Mutating a nanobody against non-histone chromosomal protein 6

The binder covered a largely helical surface of non-histone chromosomal protein 6 from Talaromyces marneffei, where charged side chains flanked a hydrophobic patch and a short loop. All structures and outcomes here were computed, so every statement about binding is a prediction and none is a measurement.

Target sequence: MAKEKTTRKAKRGGVEKRKKDPNAPKRGLSAYMFFANENRERVRDENPGIAFGALGRKLGELWKGLSDSERKPYEDKAAADKKRYEDQKATYLAGGDDEEESS

Starting nanobody, 116 residues: QVQLVESGGGLVRTGGSLRLSCAASGSISDSTWMKWYRQAPGLQREWIATIVSTGATVYASSVEGRFTGSRENEETVYLYLNNLEPEDTAVYYCEVYDLGTRESYWGQGTQVTVSS

Computed backbone of the complex, before any changes:
């Protein structure tokens, strides 16, 4: 039987079924994404009618021009959001034990 | 409080060049974006360039390749206007956006007039 195996990835099949679970935690945003979300409307207002791709390029150019100290607040937000995700993921994966206690 | 003074405007012929200056005074952080805008008669104010604290500059497509921004220090930027056309006639404004305080400050503007 040559197909027996490393079924750890196949064992995650239950996790894959739960990827569509509305209670599954969402991955954290990157530092750039926090920056882009905060600045998008200001850059759009400065560029009436700008195409979506061109807007993204201008946001990217601004991001590349930030100093390390200017990036720091967004890096802190990304780190906090990563911790939020990891905490929620741990709770989500432990949910079966909690359900037995609540019932 | 921050005060901004633009200077360097004037009358030039088509194809000519000017250098605009924006000088900020007062209490500003070392993390500012200094932005250039212009407003032609009867039109809405148009953003044309953002000079970030490192001196890197992002341009509106209407001026890219003809205008060059530069940053001397935290308080002073320039905008070099080259190959000017009559459509570039406008009052040019500087804005300082302080990333630390999230406050914006504006200058009074400097007139650029391009004749044919």
């Amino acid at each position: 039987m040559a197909k027996e195996k490393t079924t750890r990835k196949a064992k995650r099949g239950g996790v894959e079924k739960r990827k569509k679970d509305p209670n599954a935690p969402k991955r954290g945003l990157s530092a750039y994404m926090f920056f882009a979300n905060e600045n998008r409307e200001r850059v759009r207002d400065e560029n009436p009618g700008i195409a979506f791709g061109a807007l993204g390029r201008k946001l990217g150019e601004l991001w590349k021009g930030l100093s390390d100290s200017e990036r720091k607040p967004y890096e802190d937000k990304a780190a906090a959001d990563k911790k939020r995700y990891e905490d929620q993921k741990a709770t989500y994966l432990a949910g079966g034990d909690d359900e037995e206690e609540s019932s | 409080q921050v005060q901004l003074v633009e200077s360097g405007g004037g009358l030039v012929r088509t194809g000519g060049s000017l250098r605009l200056s924006c000088a900020a005074s007062g209490s500003i952080s070392d993390s500012t974006w200094m932005k250039w805008y212009r407003q032609a008669p009867g039109l809405q104010r148009e953003w044309i360039a953002t000079i970030v604290s490192t001196g890197a500059t992002v341009y509106a497509s209407s001026v890219e390749g003809r205008f060059t921004g530069s940053r001397e220090n935290e308080e002073t930027v320039y905008l070099y206007l080259n190959n000017l056309e009559p459509e570039d006639t406008a009052v040019y404004y500087c804005e300082v956006y302080d990333l630390g305080t999230r406050e914006s400050y504006w200058g009074q503007g400097t007139q650029v007039t391009v004749s044919s």

Numbering runs sequentially along each chain, without an antibody scheme. One target helix presented F35, E38, R42 and E46, and another presented K58, E61, L62 and G65, followed by loop residues L66 and S67 and then helical E70. The nanobody met this surface with its three binding loops, CDR1 to CDR3, and part of its framework. Mutations are always in the binder. Each variant was made from the reference, the best design up to that point, and compared with it.

1. The S53H variant was predicted to bind the target far worse. In the starting design, S53 in CDR2 had hydrogen-bonded to target E70. With histidine there, no reliable complex could be modelled. The ring may have been too bulky to stand in for a small hydroxyl donor.

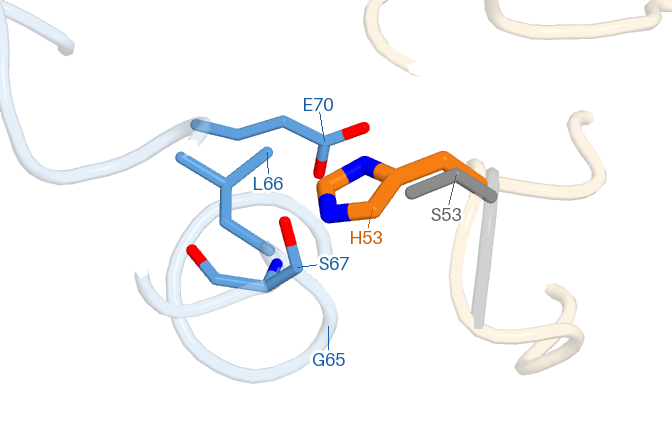
S53H laid onto the earlier pose near target G65, L66, S67 and E70, with the old side chain gray, the new one orange and target residues blue. Each close-up shows one of several predicted models, with close polar atoms joined by dashes; only those that persist from model to model count as bonds in the text.

2. A56V+Y97F+G100S: a better binder by prediction, and the new reference. In CDR2, A56 had only grazed target G65, whereas valine packed against it. In CDR3, F97 lay against target R42 as tyrosine had, and position 100 made no lasting contact before or after. The fuller packing at 56 was a plausible source of the gain, but no variant separated these mutations.

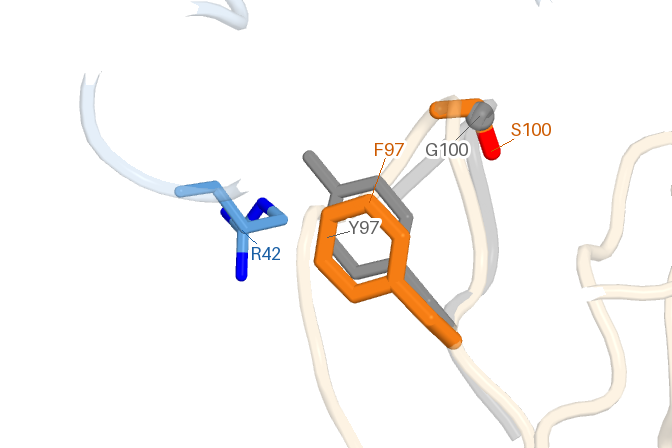
Y97F and G100S, with target R42.

3. S31G+T50D+F97V rendered the binder far less potent in the prediction, leaving no dependable pose. S31 in CDR1 had rested on target E70, T50 in CDR2 on target L62, and F97 on target R42. Aspartate would put a charge beside a leucine and near the acidic target E46, while the other mutations removed packing surface. Any of these could have contributed.

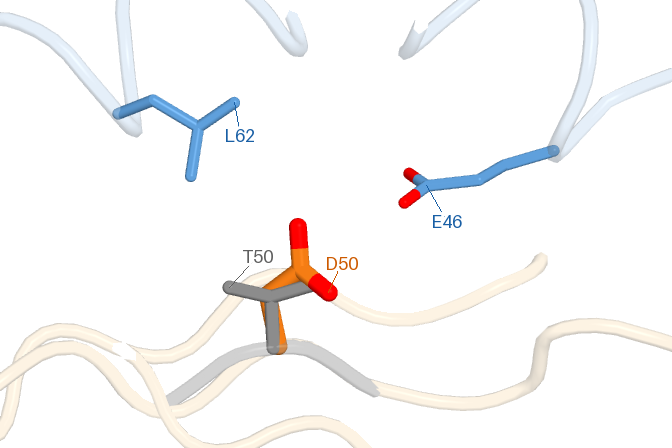
T50D laid onto the earlier pose, with target E46 and L62.

4. With K35W+V56S+R102N included, the binder was expected to fall far behind the reference, and its placement was uncertain. K35 in CDR1 had formed a salt bridge with target E46, and R102 in CDR3 another with target E38. Neutral replacements could preserve neither, and serine offered less surface than V56 for covering target G65.

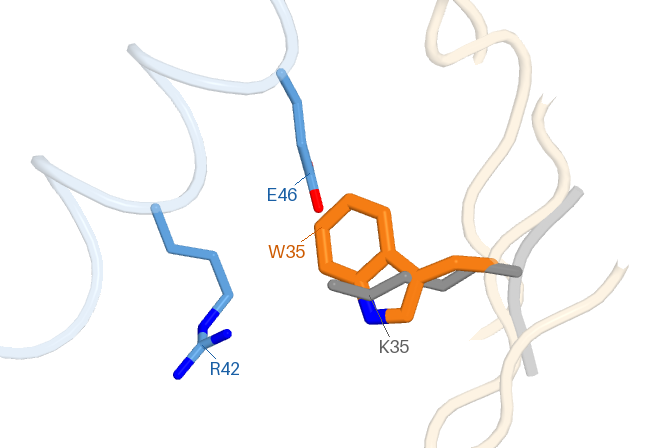
K35W laid onto the earlier pose, with target R42 and E46.

5. For W33L+K35R+T50K, predicted binding moved sharply downward, with no trustworthy complex. W33 in CDR1 had spanned the hydrophobic target residues F35, L62 and L66, a reach leucine was unlikely to match. Arginine kept the charge of K35 but added bulk near target E46 and R42, and lysine brought a charge to where T50 had touched target L62. Their separate effects remained unknown.

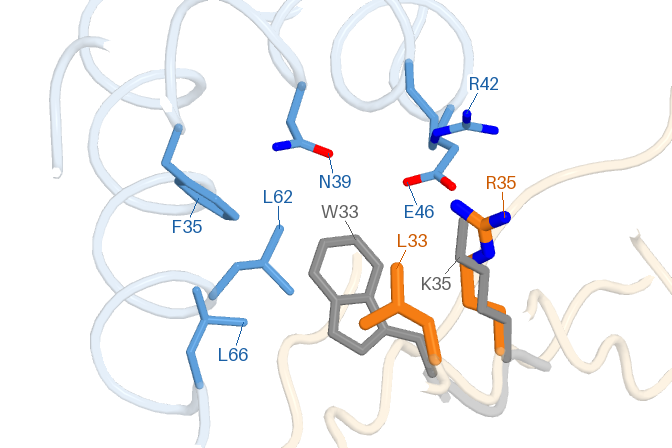
W33L and K35R laid onto the earlier pose, with target F35, N39, R42, E46, L62 and L66.

6. T54I worsened the computed affinity. T54 in CDR2 had hydrogen-bonded to the backbone of target G65 and packed on target G65 and S67. Isoleucine, which has no hydroxyl, held no stable contact. The pose shifted, bringing binder V52 against target L62 but breaking the bond from binder S53 to target E70. The threonine hydroxyl probably helped hold the loop in position.

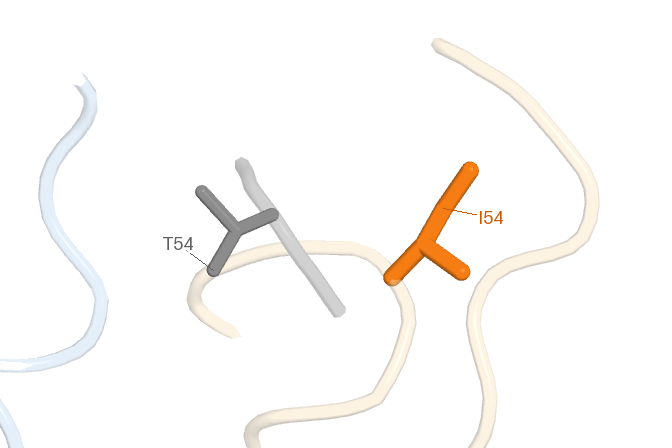
T54I, with the old binder laid onto the new pose and no target residue near enough to draw.

7. The S31A+V52P+L99D variant was predicted to bind far more weakly and could not be placed with confidence. S31 and the CDR3 residue L99 had both leaned on target E70, and V52 in CDR2 on target G65. Aspartate at 99 would face a like charge, and proline might have distorted CDR2, though neither was tested alone.

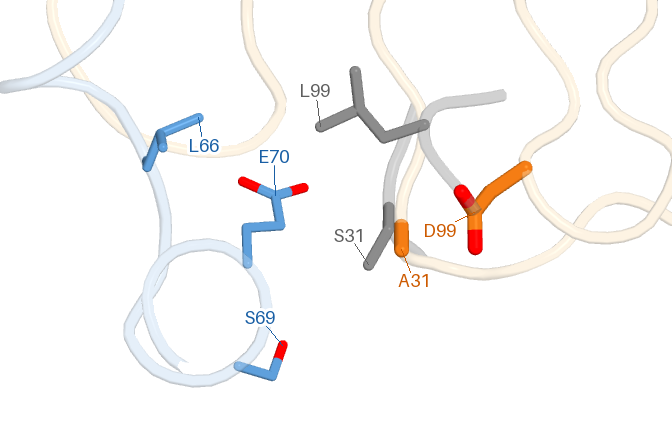
S31A and L99D laid onto the earlier pose, with target L66, S69 and E70.

8. S31R+V52S+S53N: a far worse predicted binder, without a credible pose. Arginine at 31 might have complemented target E70, but it was much larger than the serine that had packed there. Meanwhile, position 52 lost bulk against target G65, and asparagine changed the length and shape of the group that had hydrogen-bonded to target E70.

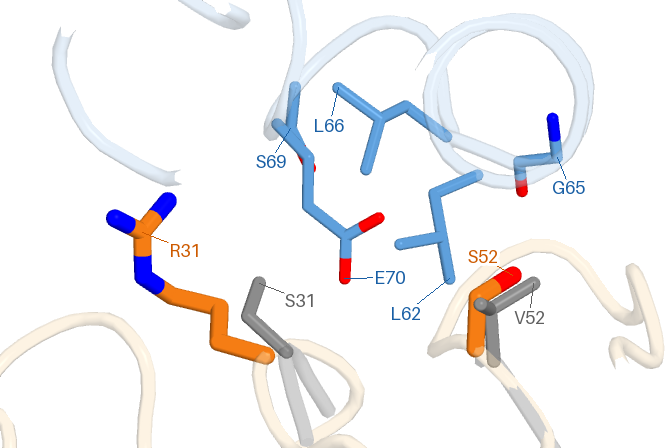
V52S and S31R laid onto the earlier pose, with target L62, G65, L66, S69 and E70.

9. V52T made the binder far more potent in the prediction, and this variant became the reference. Valine had only packed on target G65. Threonine, nearly the same shape, kept that packing and added a hydrogen bond to the glycine's backbone. Glycine has no side chain to shield its main chain, which probably explains why a well-placed hydroxyl was so useful here.

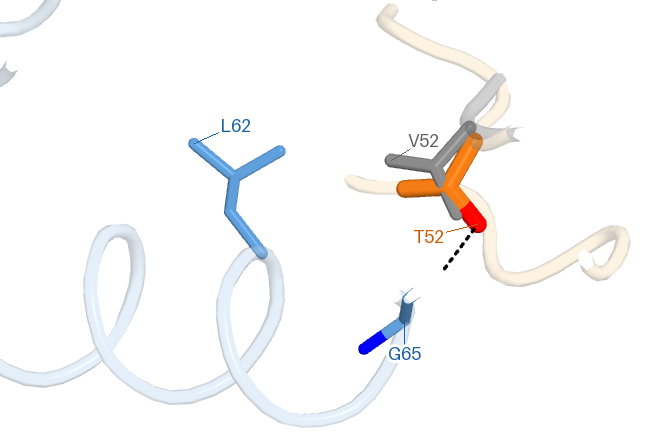
V52T, with target L62 and G65.

10. Carrying W33V+T52M+V58T, the binder was expected to underperform the reference by a wide margin, and no convincing pose emerged. Valine was much smaller than the tryptophan that had covered target F35, L62 and L66. Methionine could not supply the hydroxyl bond to target G65. In CDR2, threonine added polarity where binder V58 had packed on target K58, E61 and L62.

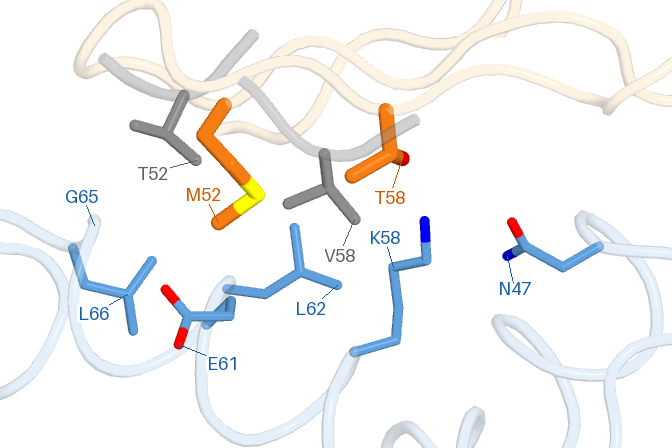
V58T and T52M, with target N47, K58, E61, L62, G65 and L66.

11. With S31I, the direction of predicted binding was downward. Serine had packed on target E70, but isoleucine found no lasting partner. The pose moved, and framework residue W47 lost its contact with target K58. A branched hydrophobic side chain apparently fitted poorly beside the glutamate, with effects reaching across the interface.

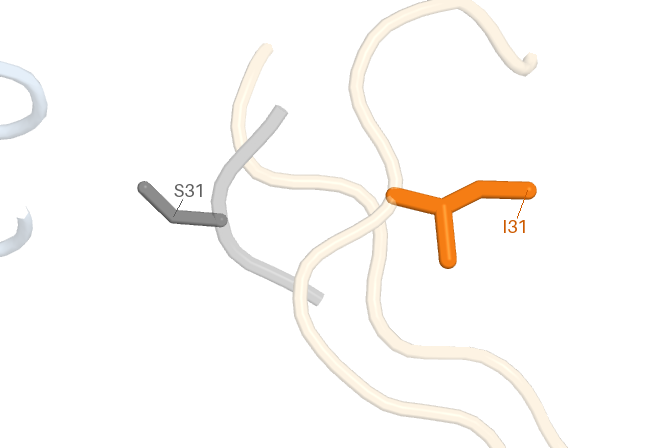
S31I, with the old binder laid onto the new pose and no target residue close enough to show.

12. T32Y+T52S+V58T greatly worsened the modelled affinity. In CDR1, T32 had only brushed target E70, while Y32 hydrogen-bonded to it through its own backbone. S52 kept both the bond and the packing at target G65. However, T58 held target E61 and L62 without reaching target K58, and binder W33 came off target L66. The lost packing may have outweighed the added bond.

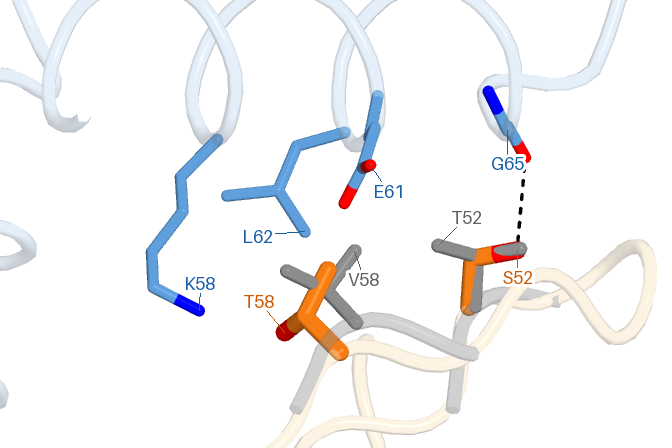
V58T and T52S, with target K58, E61, L62 and G65.

13. The V58A+Y59N+R102Q variant bound far worse in the prediction. Alanine at 58 only skimmed target E61 and L62, and both it and binder W47 were out of contact with target K58. N59 in CDR2 kept the hydrogen bond to target K58, understandably, since that bond used the binder's backbone. Q102 lost the salt bridge to target E38 and gained nothing in its place.

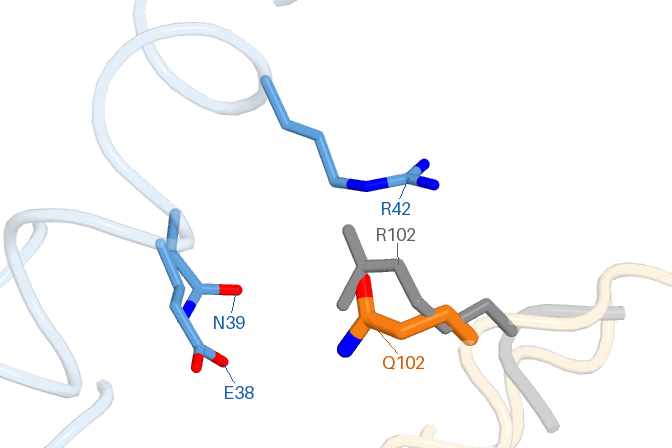
R102Q, with target E38, N39 and R42.

14. S53A: a far worse binder, as computed. Removing just the hydroxyl turned the hydrogen bond with target E70 into a glancing touch. Since both the smaller alanine and the larger histidine fared badly on their own, this position seemed to need a compact side chain able to donate a hydrogen bond.

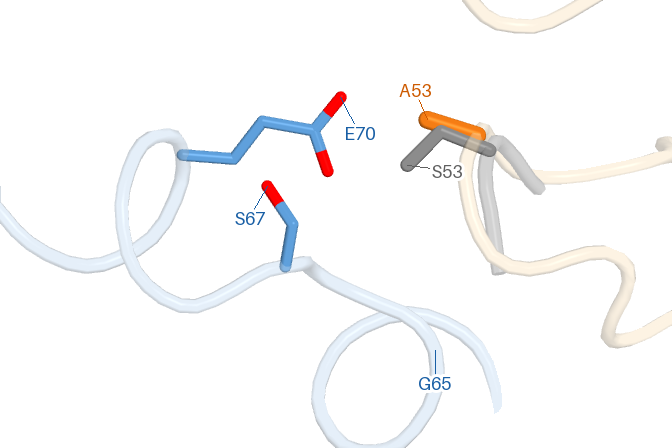
S53A, with target G65, S67 and E70.

15. S53R+L99F+R102H left the binder less potent in the prediction. R53 replaced serine's hydrogen bond with packing and a salt bridge to target E70, and F99 extended leucine's contact with target E70 to target L66 and Y74. Against that, H102 gave up the salt bridge and merely grazed target E38 and R42. Binder S31 also left target E70, and binder W47 left target K58. The new contacts apparently did not repay these losses.

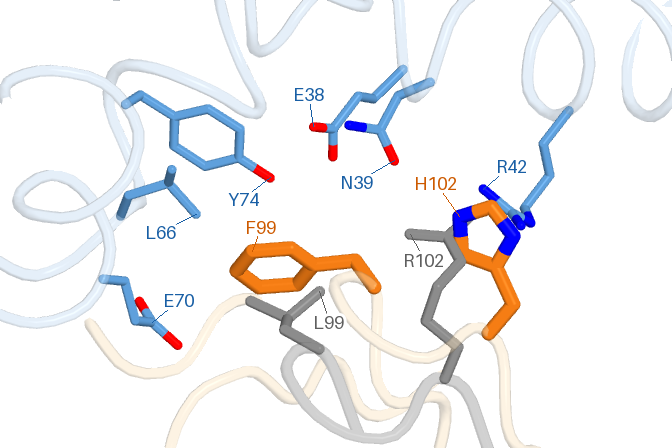
L99F and R102H, with target E38, N39, R42, L66, E70 and Y74.

16. With R102F, the binder was expected to trail the reference. Arginine had paired with target E38 while lying near the like-charged target R42, and phenylalanine simply packed on both. Binder S31 gained a hydrogen bond to target E70, and binder K35 no longer sat close to target R42. The decline despite these changes suggested that the salt bridge was worth the nearby repulsion.

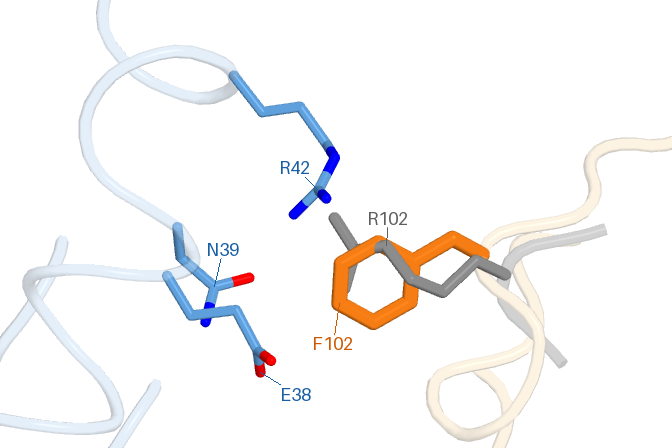
R102F, with target E38, N39 and R42.

17. For K35Y+F97L+R102N, computed binding fell steeply and the pose was unresolved. As in variant 4, the positive charges that had paired with target E46 and E38 were removed together. Leucine also replaced the aromatic ring that had lain against target R42. The binder probably lost its hold on that helix, though no single mutation could be blamed.

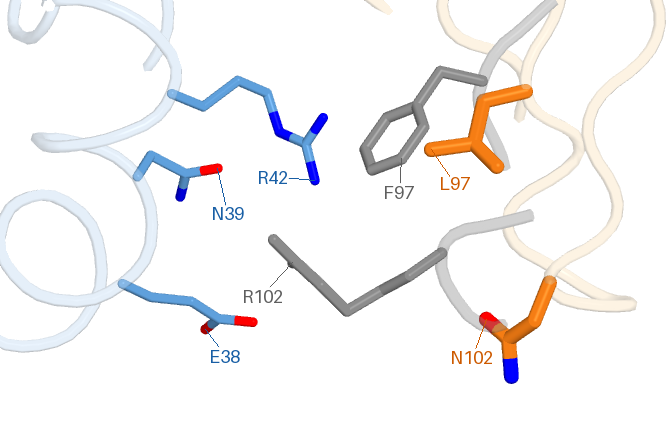
R102N and F97L laid onto the earlier pose, with target E38, N39 and R42.

The best design overall was variant 9, which carried V52T+A56V+Y97F+G100S. It was predicted to bind far better than the starting nanobody, with a confidently modelled interface.

Final sequence: QVQLVESGGGLVRTGGSLRLSCAASGSISDSTWMKWYRQAPGLQREWIATITSTGVTVYASSVEGRFTGSRENEETVYLYLNNLEPEDTAVYYCEVFDLSTRESYWGQGTQVTVSS

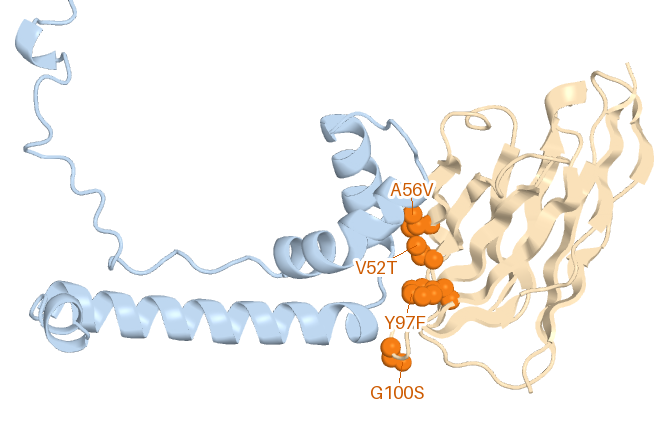
The whole final complex, with the target pale blue, the binder pale orange and side chains that differ from the start as orange spheres.

The predictions favored, most clearly, small hydroxyl-bearing side chains in CDR2: threonines at binder positions 52 and 54 bonding to the backbone of target G65, and serine at 53 bonding to target E70. They also preferred serine to isoleucine at binder position 31, and arginine to phenylalanine at 102, opposite target E38.

Other preferences rested on combined mutations and were less certain. The favored binder kept the large aromatic W33 over target F35, L62 and L66, uncharged T50 and V58 on target L62, and V56 against target G65. It also had K35 paired with target E46, an aromatic ring at 97 against target R42, and hydrophobic L99 beside target E70. The changes to avoid, by these predictions, were stripping the CDR2 hydroxyls, adding bulk at 31 or 53, shrinking the hydrophobic contacts, placing charges against target L62 or an acid beside target E70, and giving up the salt bridges.